# An antibody Fv against an archaeal p24 family protein

The surface covered by this binder was made up of several strands and their adjoining loops, with aromatic, polar and charged side chains lying close together. It belonged to an archaeal Emp24/gp25L/p24 family protein, of which the sequence below may be a single domain.

Target sequence: MIKIRYDAESVEDFIRFRIYISGRSGPQDAKVSAVLNLRSGKEYVFMPDVTYPDINTAYPEKSINYLTHIGKGEYQFFFCPGDERPVKLRVLASVDDVVTDISFRLNQ

The binder was an antibody Fv, whose two chains are called VH and VL here.

Starting design: VH: EVQLVESGGGLVQPGGSLRLSCAASGFKSPGLIEHWVRQATGKGLEWVSGIEINGRTGYPDSVKGRFTISRENAKNSLYLQMNSLRAGDTAVYYCARESYTSKSRNQIREVWGQGTTVTVSS VL: DIQMTQSPSTLSASVGDRVTITCRASQSISNYLAWYQQKPGKAPKLLIYKASTLQSGVPSRFSGSGSGTEFTLTISSLQPDDFATYYCKQYYGLVTFGQGTKVEIK

This is the structural model for those sequences.
Amino acid sequence: MIKIRYDAESVEDFIRFRIYISGRSGPQDAKVSAVLNLRSGKEYVFMPDVTYPDINTAYPEKSINYLTHIGKGEYQFFFCPGDERPVKLRVLASVDDVVTDISFRLNQ
Amino acid sequence: EVQLVESGGGLVQPGGSLRLSCAASGFKSPGLIEHWVRQATGKGLEWVSGIEINGRTGYPDSVKGRFTISRENAKNSLYLQMNSLRAGDTAVYYCARESYTSKSRNQIREVWGQGTTVTVSS
Amino acid sequence: DIQMTQSPSTLSASVGDRVTITCRASQSISNYLAWYQQKPGKAPKLLIYKASTLQSGVPSRFSGSGSGTEFTLTISSLQPDDFATYYCKQYYGLVTFGQGTKVEIK
């Protein structure tokens, strides 16, 4: 059974999100993706920490849409909100093809 | 005003090591991708490393295995660890950063530092 | 590696001239081509990216065209501030630059 927690910290004009995945024995690695929703209905998808063959120099603006694996069961991404802040975080975590799907209301 | 400032250059023997730093200031959004680019005196530009915000890195064959790019977000700093240095690594080294120009995420800005000089000589 | 070949290597021109610099890639790079200006002792300055998109703050006399393997930077009416060295950069794969084109006063 997977449990999901998050942390969000405002750093200057951006928000650093950290996602914590745990199982029965503590921190648990998983295939993780995240979705932020803005009040307007705009949606930003953050891809799991997957292997790409090389740095993506062609699409630098897409780099902000990836999760970084920073430790066992720990994932991080950044969001620059502009004028509109996110109101919902959805996290999908997959272990052995079993998906846990959790949404959090954001009050920042 | 946004700024990048390189440091850590100097004179080093062949086979030696140096660590270059690039301090960023005035930015209000994270670096989407950051680069090291070098230029030998009287020569053209050569890309030597890059790092995405999500940690993926890239290197050309000329430095792969010898150079390591890294970033320390808490200090808003980019690094280049250079090992097994050769005479052909003698150059001015620039850092460059691509980031959003505004909170609306509608435009990318590219900023370069002034460069730091590395001289590899016996 | 994708090789970038610029021509000419040096170009002599007068203020007011139309200047054209070309860049050829060893394989198709779609439109992932940027142009840079560099003056002595200074870092390069981005002029154009995605082959034809003018960077904010760059004068409209600069323009870029091309796709695939052939690309052109044009300065419609050369100004005193435009005497510099110009580089193309491909960023379709791991980044490579052309060898540069020096634009000199005639």

Residues are numbered sequentially along each chain, without an antibody numbering scheme. All structures and effects on binding were computed, and none was measured. The starting design, which had no reliable modelled position on the target, served as the running best when the trials began.

## The CDR-H2 loop

Trial 1 made the change VH I53E in CDR-H2, and the variant was predicted to bind more weakly. A hydrophobic side chain had become an acidic one, but neither design docked convincingly, so contacts could not explain the result. Ile53 stayed.

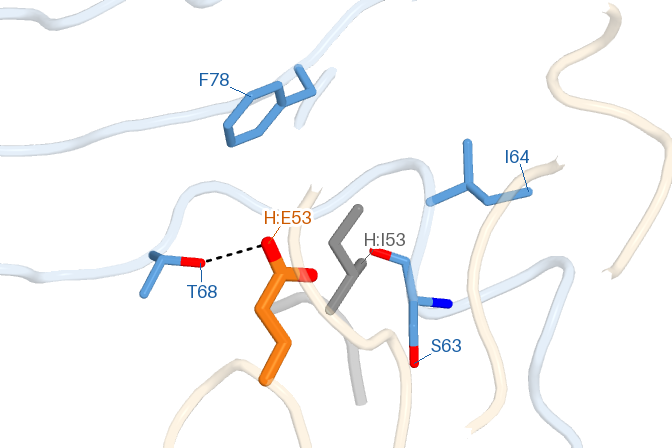
VH I53E is shown near target Ser63, Ile64, Thr68 and Phe78, with the old side chain gray, the new one orange and the target's residues blue. Each close-up shows one of several predicted models, with close polar atoms joined by dashes; the discussion ignores those that don't recur across predictions.

Trial 2 combined VH N54Q and VH R56K in the same loop. It came out ahead in the prediction and became the running best. The Fv now had a well-defined pose, in which VH Gln54 lay against target Tyr66 and Phe78 and hydrogen-bonded to Thr68 and the backbone of Tyr66. VH Lys56 formed a salt bridge with target Asp49, bonded to the backbone of Tyr52 and rested on Asp54, Ile55 and Tyr66. Glutamine's extra methylene may have brought its amide within reach of these partners, while lysine offered a flexible chain with a compact positive tip. Neither change could be credited alone.

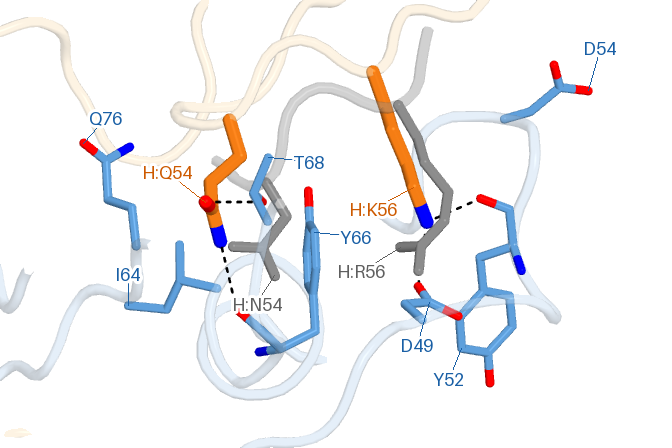
VH N54Q and R56K are shown with target Asp49, Tyr52, Tyr66 and Thr68.

## Across the VH and VL loops

Trial 3 paired VH R105I in CDR-H3 with VL Y91F in CDR-L3 and finished about level in the prediction. VH Arg105 had touched target Cys80, whereas isoleucine found no lasting partner. VL Phe91 kept the tyrosine's packing against target Thr57 and Ala58 and its backbone hydrogen bond to Thr57, though not the one to Ala58. VH Leu32 also lost contact with target Ile64. The tyrosine hydroxyl seemed dispensable, although the two changes could have offset each other. Neither was carried forward.

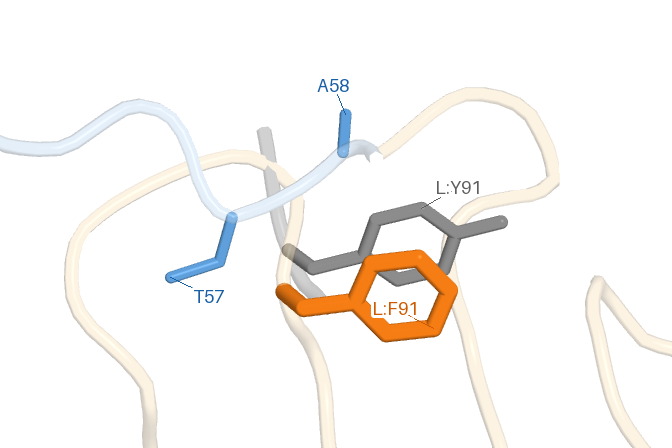
VL Y91F is shown beside target Thr57 and Ala58.

In trial 4, VH S29T in CDR-H1 and VH S104N in CDR-H3 gave a design predicted to bind more weakly, and both were dropped. Ser29 had grazed target Val11 and Glu12, and threonine similarly grazed Glu12 and Asp13. Asn104 lost the serine's faint contact with target Gly82. Elsewhere, VH Pro30 and Ile33 gained packing, but VH Lys28 left target Glu12, VH Tyr100 left Pro60, and VH Lys56 lost its bond to Tyr52. Changes at the margin may therefore have shifted the loops around them.

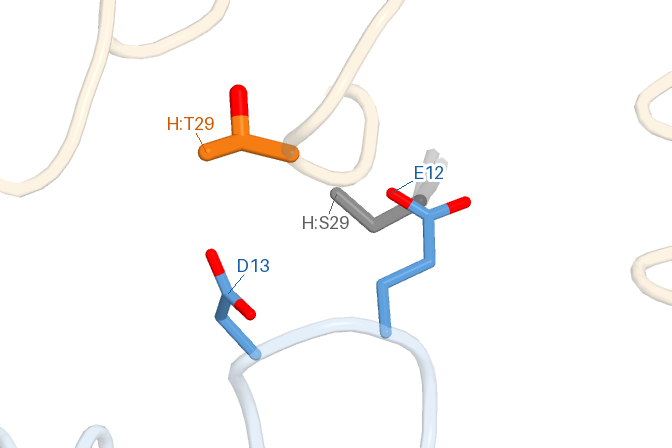
VH S29T is shown near target Glu12 and Asp13, with the old binder laid onto the new pose.

Trial 5 introduced VH E52N in CDR-H2 and VL G93S in CDR-L3, and it came out far behind in the prediction. VH Glu52 had packed against target Ile55 and Tyr66 and hydrogen-bonded to Tyr66, while the backbone of VL Gly93 had bonded to target Thr57. The variant had no dependable pose and was discarded. Asparagine is shorter than glutamate and uncharged, and serine adds bulk where glycine has none, so either could have been responsible.

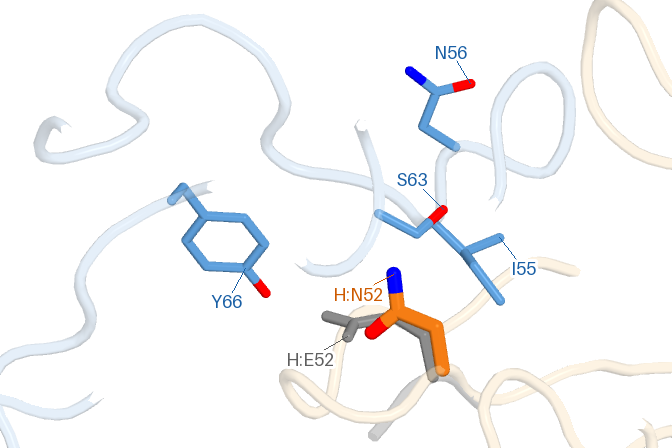
VH E52N is shown near target Ile55 and Tyr66, with the variant laid onto the earlier design's pose.

With VH Q54N and VL Y32W, the design of trial 6 was predicted to bind more weakly. It too lacked a convincing pose. Restoring asparagine shortened the CDR-H2 side chain that had reached target Tyr66, Thr68 and Phe78. In CDR-L1, tryptophan enlarged a ring that had rested on target Ala58. Lost reach and added bulk were both plausible causes, and the running best stood.

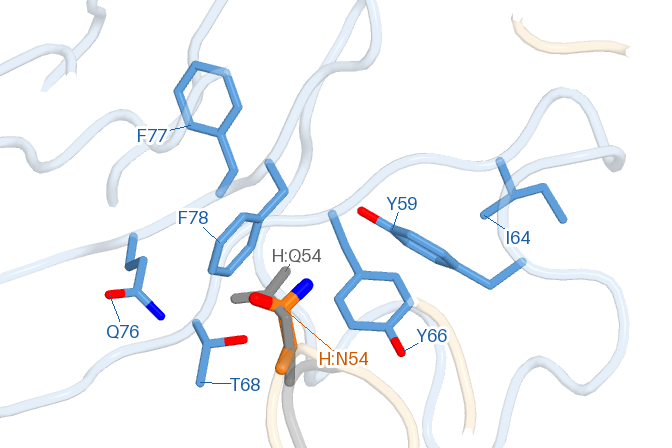
VH Q54N is shown with target Tyr66, Thr68 and Phe78.

Trial 7 tested VH L32V alone, in CDR-H1, and fell behind in the prediction. Leucine had packed against target Phe14 and Ile64, and with valine the Fv no longer settled into a clear position. Valine is also hydrophobic, but it is shorter and branches closer to the backbone, so it probably fitted this patch less well. Leu32 was retained.

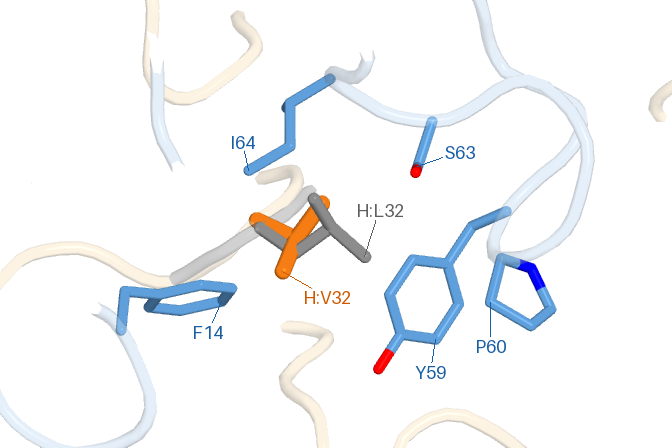
VH L32V is shown near target Phe14, Tyr59 and Ile64.

Trial 8 brought together VH S29D and VL Y91G. The variant was predicted to bind more weakly and was set aside. VH Ser29 had only brushed target Val11 and Glu12, whereas VL Tyr91 had both packed on and hydrogen-bonded to target Thr57 and Ala58. No reliable pose remained. Aspartate may have been repelled by Glu12, and glycine removed a ring that phenylalanine had preserved in trial 3, but the two effects could not be separated.

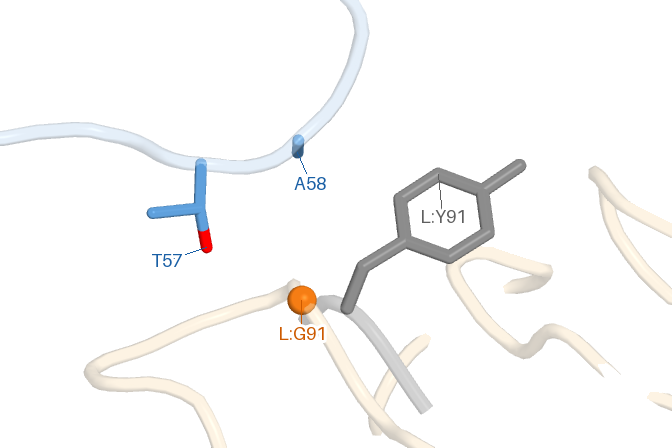
VL Y91G is shown beside target Thr57 and Ala58.

The changes in trial 9 were VH E52V and VH S102N, and the design was predicted to bind far more weakly. Its placement on the target was again uncertain. Valine could not reproduce the hydrogen bond from Glu52 to target Tyr66, and the CDR-H3 change altered a residue whose backbone had bonded to target Asp13. Both replacements of Glu52 had now accompanied large setbacks, suggesting that its length and carboxylate mattered, though neither was tested alone. The running best was unchanged.

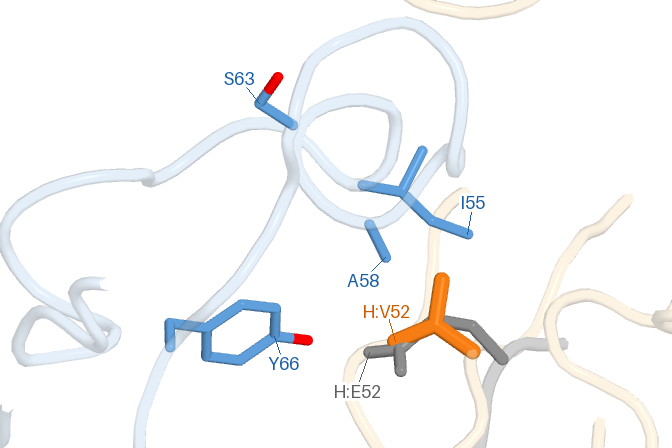
VH E52V is shown with target Ile55, Ala58, Ser63 and Tyr66.

## CDR-L3 and the neighbouring VH loops

Trial 10 made the single change VL Y92D in CDR-L3, which was predicted to bind more tightly and became the running best. The tyrosine had scarcely touched target Ala58, whereas aspartate formed a salt bridge with target Lys62. Next door, the backbone of VL Gly93 gained a hydrogen bond to target Asn56, although VH Ile53 lost its packing on Ile64. The likely benefit was the exchange of an underused ring for a charge complementary to the nearby lysine.

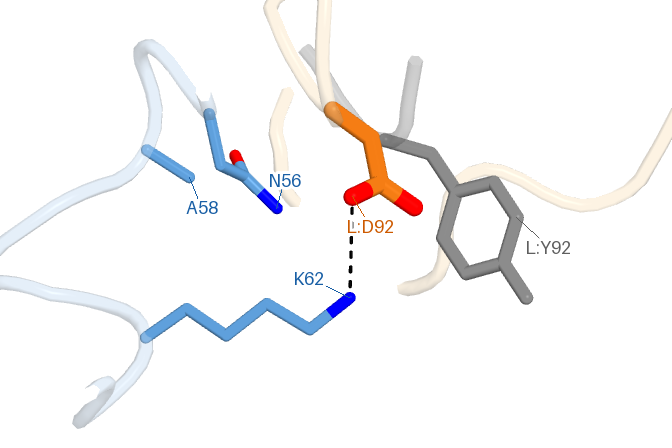
VL Y92D is shown with target Asn56, Ala58 and Lys62.

VH T57I, the CDR-H2 change of trial 11, came out behind in the prediction and was not kept. Threonine had lightly touched target Ile55, and isoleucine lightly touched Asp54 and Ile55. VH Ile33, Ile53 and Lys103 even gained packing, on target Pro60, Tyr59 and Gly82 respectively. The contacts did not account for the decline.

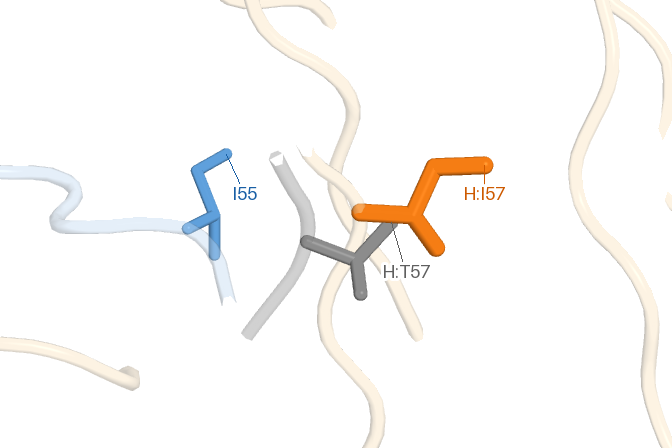
VH T57I is shown beside target Ile55.

Trial 12 changed adjacent CDR-H3 residues with VH Y100P and VH T101S. The pair came out ahead in the prediction and joined the running best. Tyr100 had rested on target Pro60, whereas proline packed against target Asp13, Phe14 and Cys80. Position 101 stayed peripheral, brushing target Asp13 as threonine and both Asp13 and Gly82 as serine. Proline restricts the backbone and may have held the loop in a shape suited to this surface, but its contribution was not isolated.

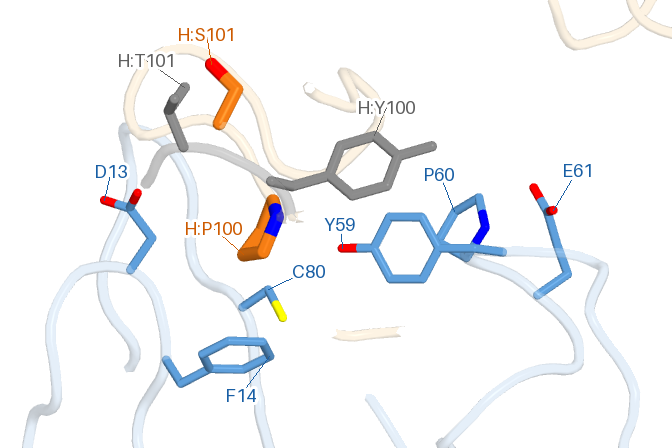
VH Y100P and T101S are shown with target Asp13, Phe14, Pro60 and Cys80.

In trial 13, VL G93R in CDR-L3 was predicted to bind more weakly. The glycine backbone had hydrogen-bonded to target Asn56 and Thr57, but arginine made only glancing contact with Thr57. A new backbone bond from VL Leu94 to Thr57 apparently did not compensate. Glycine probably allowed a close approach that a side chain hindered, a reading also compatible with the serine of trial 5. Gly93 remained.

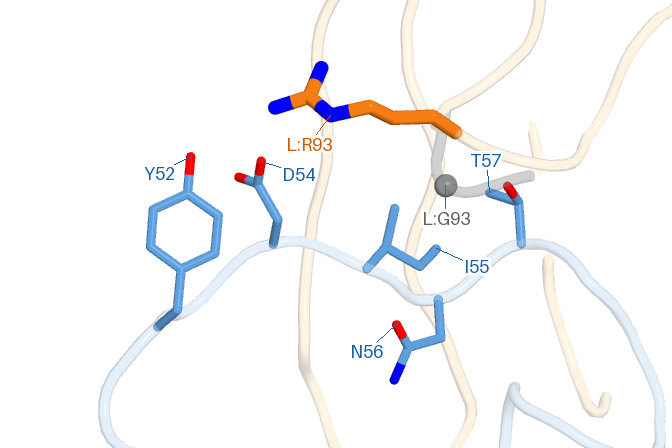
VL G93R is shown near target Ile55, Asn56 and Thr57.

## CDR-H1 and CDR-H2

Trial 14 returned to CDR-H1 with VH L32F, which ended behind the running best in the prediction. Leucine by then packed against target Phe14, Tyr59, Ile64 and Cys80. Phenylalanine kept these contacts and added Pro60 and Phe78, but VH Arg105 lost its hydrogen bond to the backbone of target Cys80. A wider set of contacts was thus no guarantee of a better fit. With both a smaller and a larger residue rejected, the site appeared to suit leucine's size and shape.

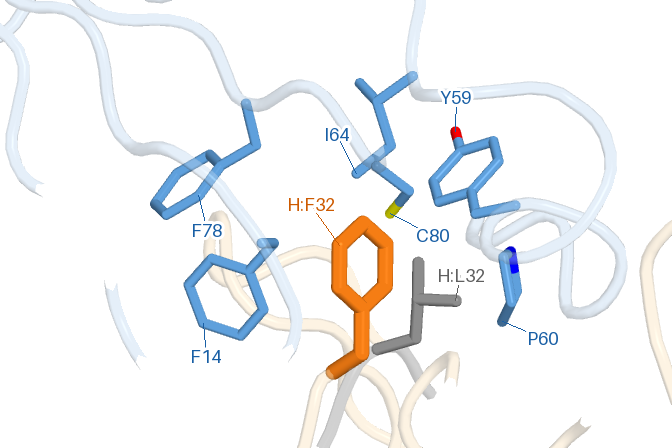
VH L32F is shown among target Phe14, Tyr59, Pro60, Ile64, Phe78 and Cys80.

Trial 15 combined VH P30L with VH Q54N and was predicted to bind far more weakly, so neither was adopted. Pro30 had just reached target Phe14, and leucine packed against Val11, Glu12 and Phe14. Asn54, however, lost the glutamine's hydrogen bonds to target Tyr66 and Thr68 and only skimmed that region. VH Glu52 and Arg105 gained hydrogen bonds, while in CDR-H1 Lys28 lost its bond to target Glu12, and Ser29 and Leu32 lost packing. The result agreed with a preference for glutamine at VH 54, though removing the proline may also have disturbed CDR-H1.

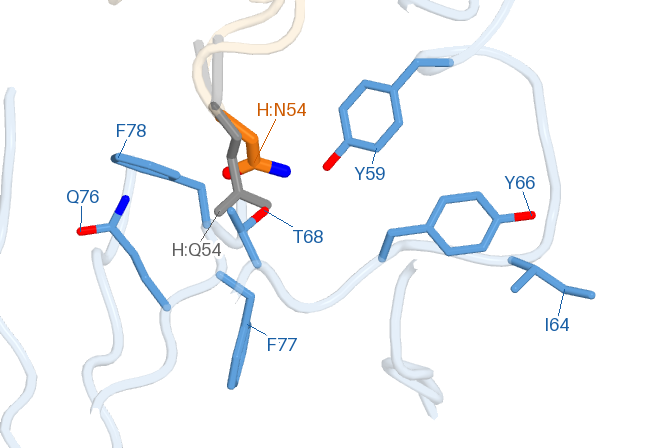
VH Q54N is shown with target Tyr59, Tyr66, Thr68, Phe77 and Phe78.

Trial 16 applied VH T57I to the running best that now carried Pro100 and Ser101, and it came out far behind in the prediction. In this background, Thr57 shared a backbone hydrogen bond with target Ile55, which isoleucine reduced to a faint touch. The bulkier side chain may have kept the backbones apart. Threonine was preferred in both backgrounds, and this bond could explain why replacing it cost more here.

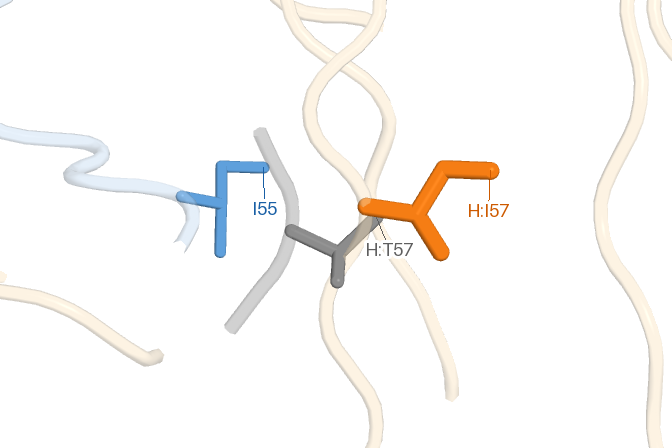
VH T57I is shown next to target Ile55.

Trial 17 made the change VH S29Y in CDR-H1, and the design was predicted to bind more tightly, becoming the running best. Serine had by then packed against target Val11, Glu12 and Phe14 and hydrogen-bonded to Glu12. Tyrosine packed against Val11, Phe14 and Phe78, bonded to Glu12 through its backbone and added a hydrogen bond to Arg16. VH Lys56 exchanged its bond to target Tyr52 for one to Thr51, and VH Thr57 gained a backbone bond to Pro53. Unlike the threonine and aspartate tried earlier, tyrosine offered a long aromatic side chain with a polar tip, which plausibly suited a hydrophobic patch bordered by arginine.

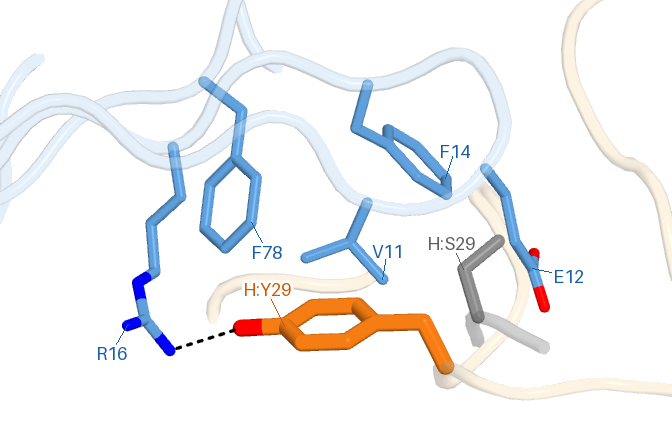
VH S29Y is shown with target Val11, Glu12, Phe14, Arg16 and Phe78.

## The whole interface

The design from trial 17 was the best overall. It carried VH S29Y, N54Q, R56K, Y100P and T101S together with VL Y92D, had a confidently modelled interface, and came out far ahead of the starting design in the prediction.

Final design: VH: EVQLVESGGGLVQPGGSLRLSCAASGFKYPGLIEHWVRQATGKGLEWVSGIEIQGKTGYPDSVKGRFTISRENAKNSLYLQMNSLRAGDTAVYYCARESPSSKSRNQIREVWGQGTTVTVSS VL: DIQMTQSPSTLSASVGDRVTITCRASQSISNYLAWYQQKPGKAPKLLIYKASTLQSGVPSRFSGSGSGTEFTLTISSLQPDDFATYYCKQYDGLVTFGQGTKVEIK

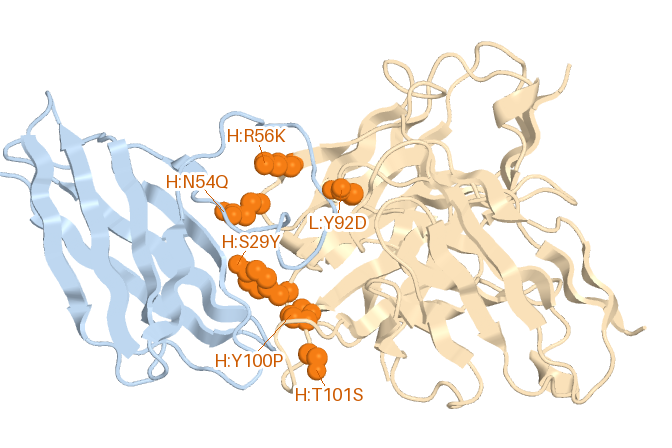
The whole final complex is shown with the target pale blue, the binder pale orange and the side chains that differ from the start as orange spheres.

On the hydrophobic surface around target Phe14 and Phe78, the predictions favored tyrosine at VH 29, leucine at VH 32 and isoleucine at VH 53, with the VH Pro100 and Ser101 pair alongside. Around target Tyr66, they favored side chains with reach and polar ends: VH Glu52, Gln54 and Lys56, the last paired with target Asp49. The evidence for these CDR-H2 residues and for the CDR-H3 pair came only from combined changes.

Along the target loop from Pro53 to Lys62, the predictions favored close backbone contact through VH Thr57 and VL Gly93, an aromatic ring at VL 91, and an acidic residue at VL 92 facing Lys62. VL Tyr32 and Lys50 also engaged target Glu61, and VH Arg105 lay against Tyr44 and Phe79, though their individual importance was not established.

The predictions disfavored added bulk at VH 57 and VL 93, valine or phenylalanine at VH 32, and glutamate at VH 53. Less certainly, they argued against shortening VH 52 or 54 and against removing the ring at VL 91.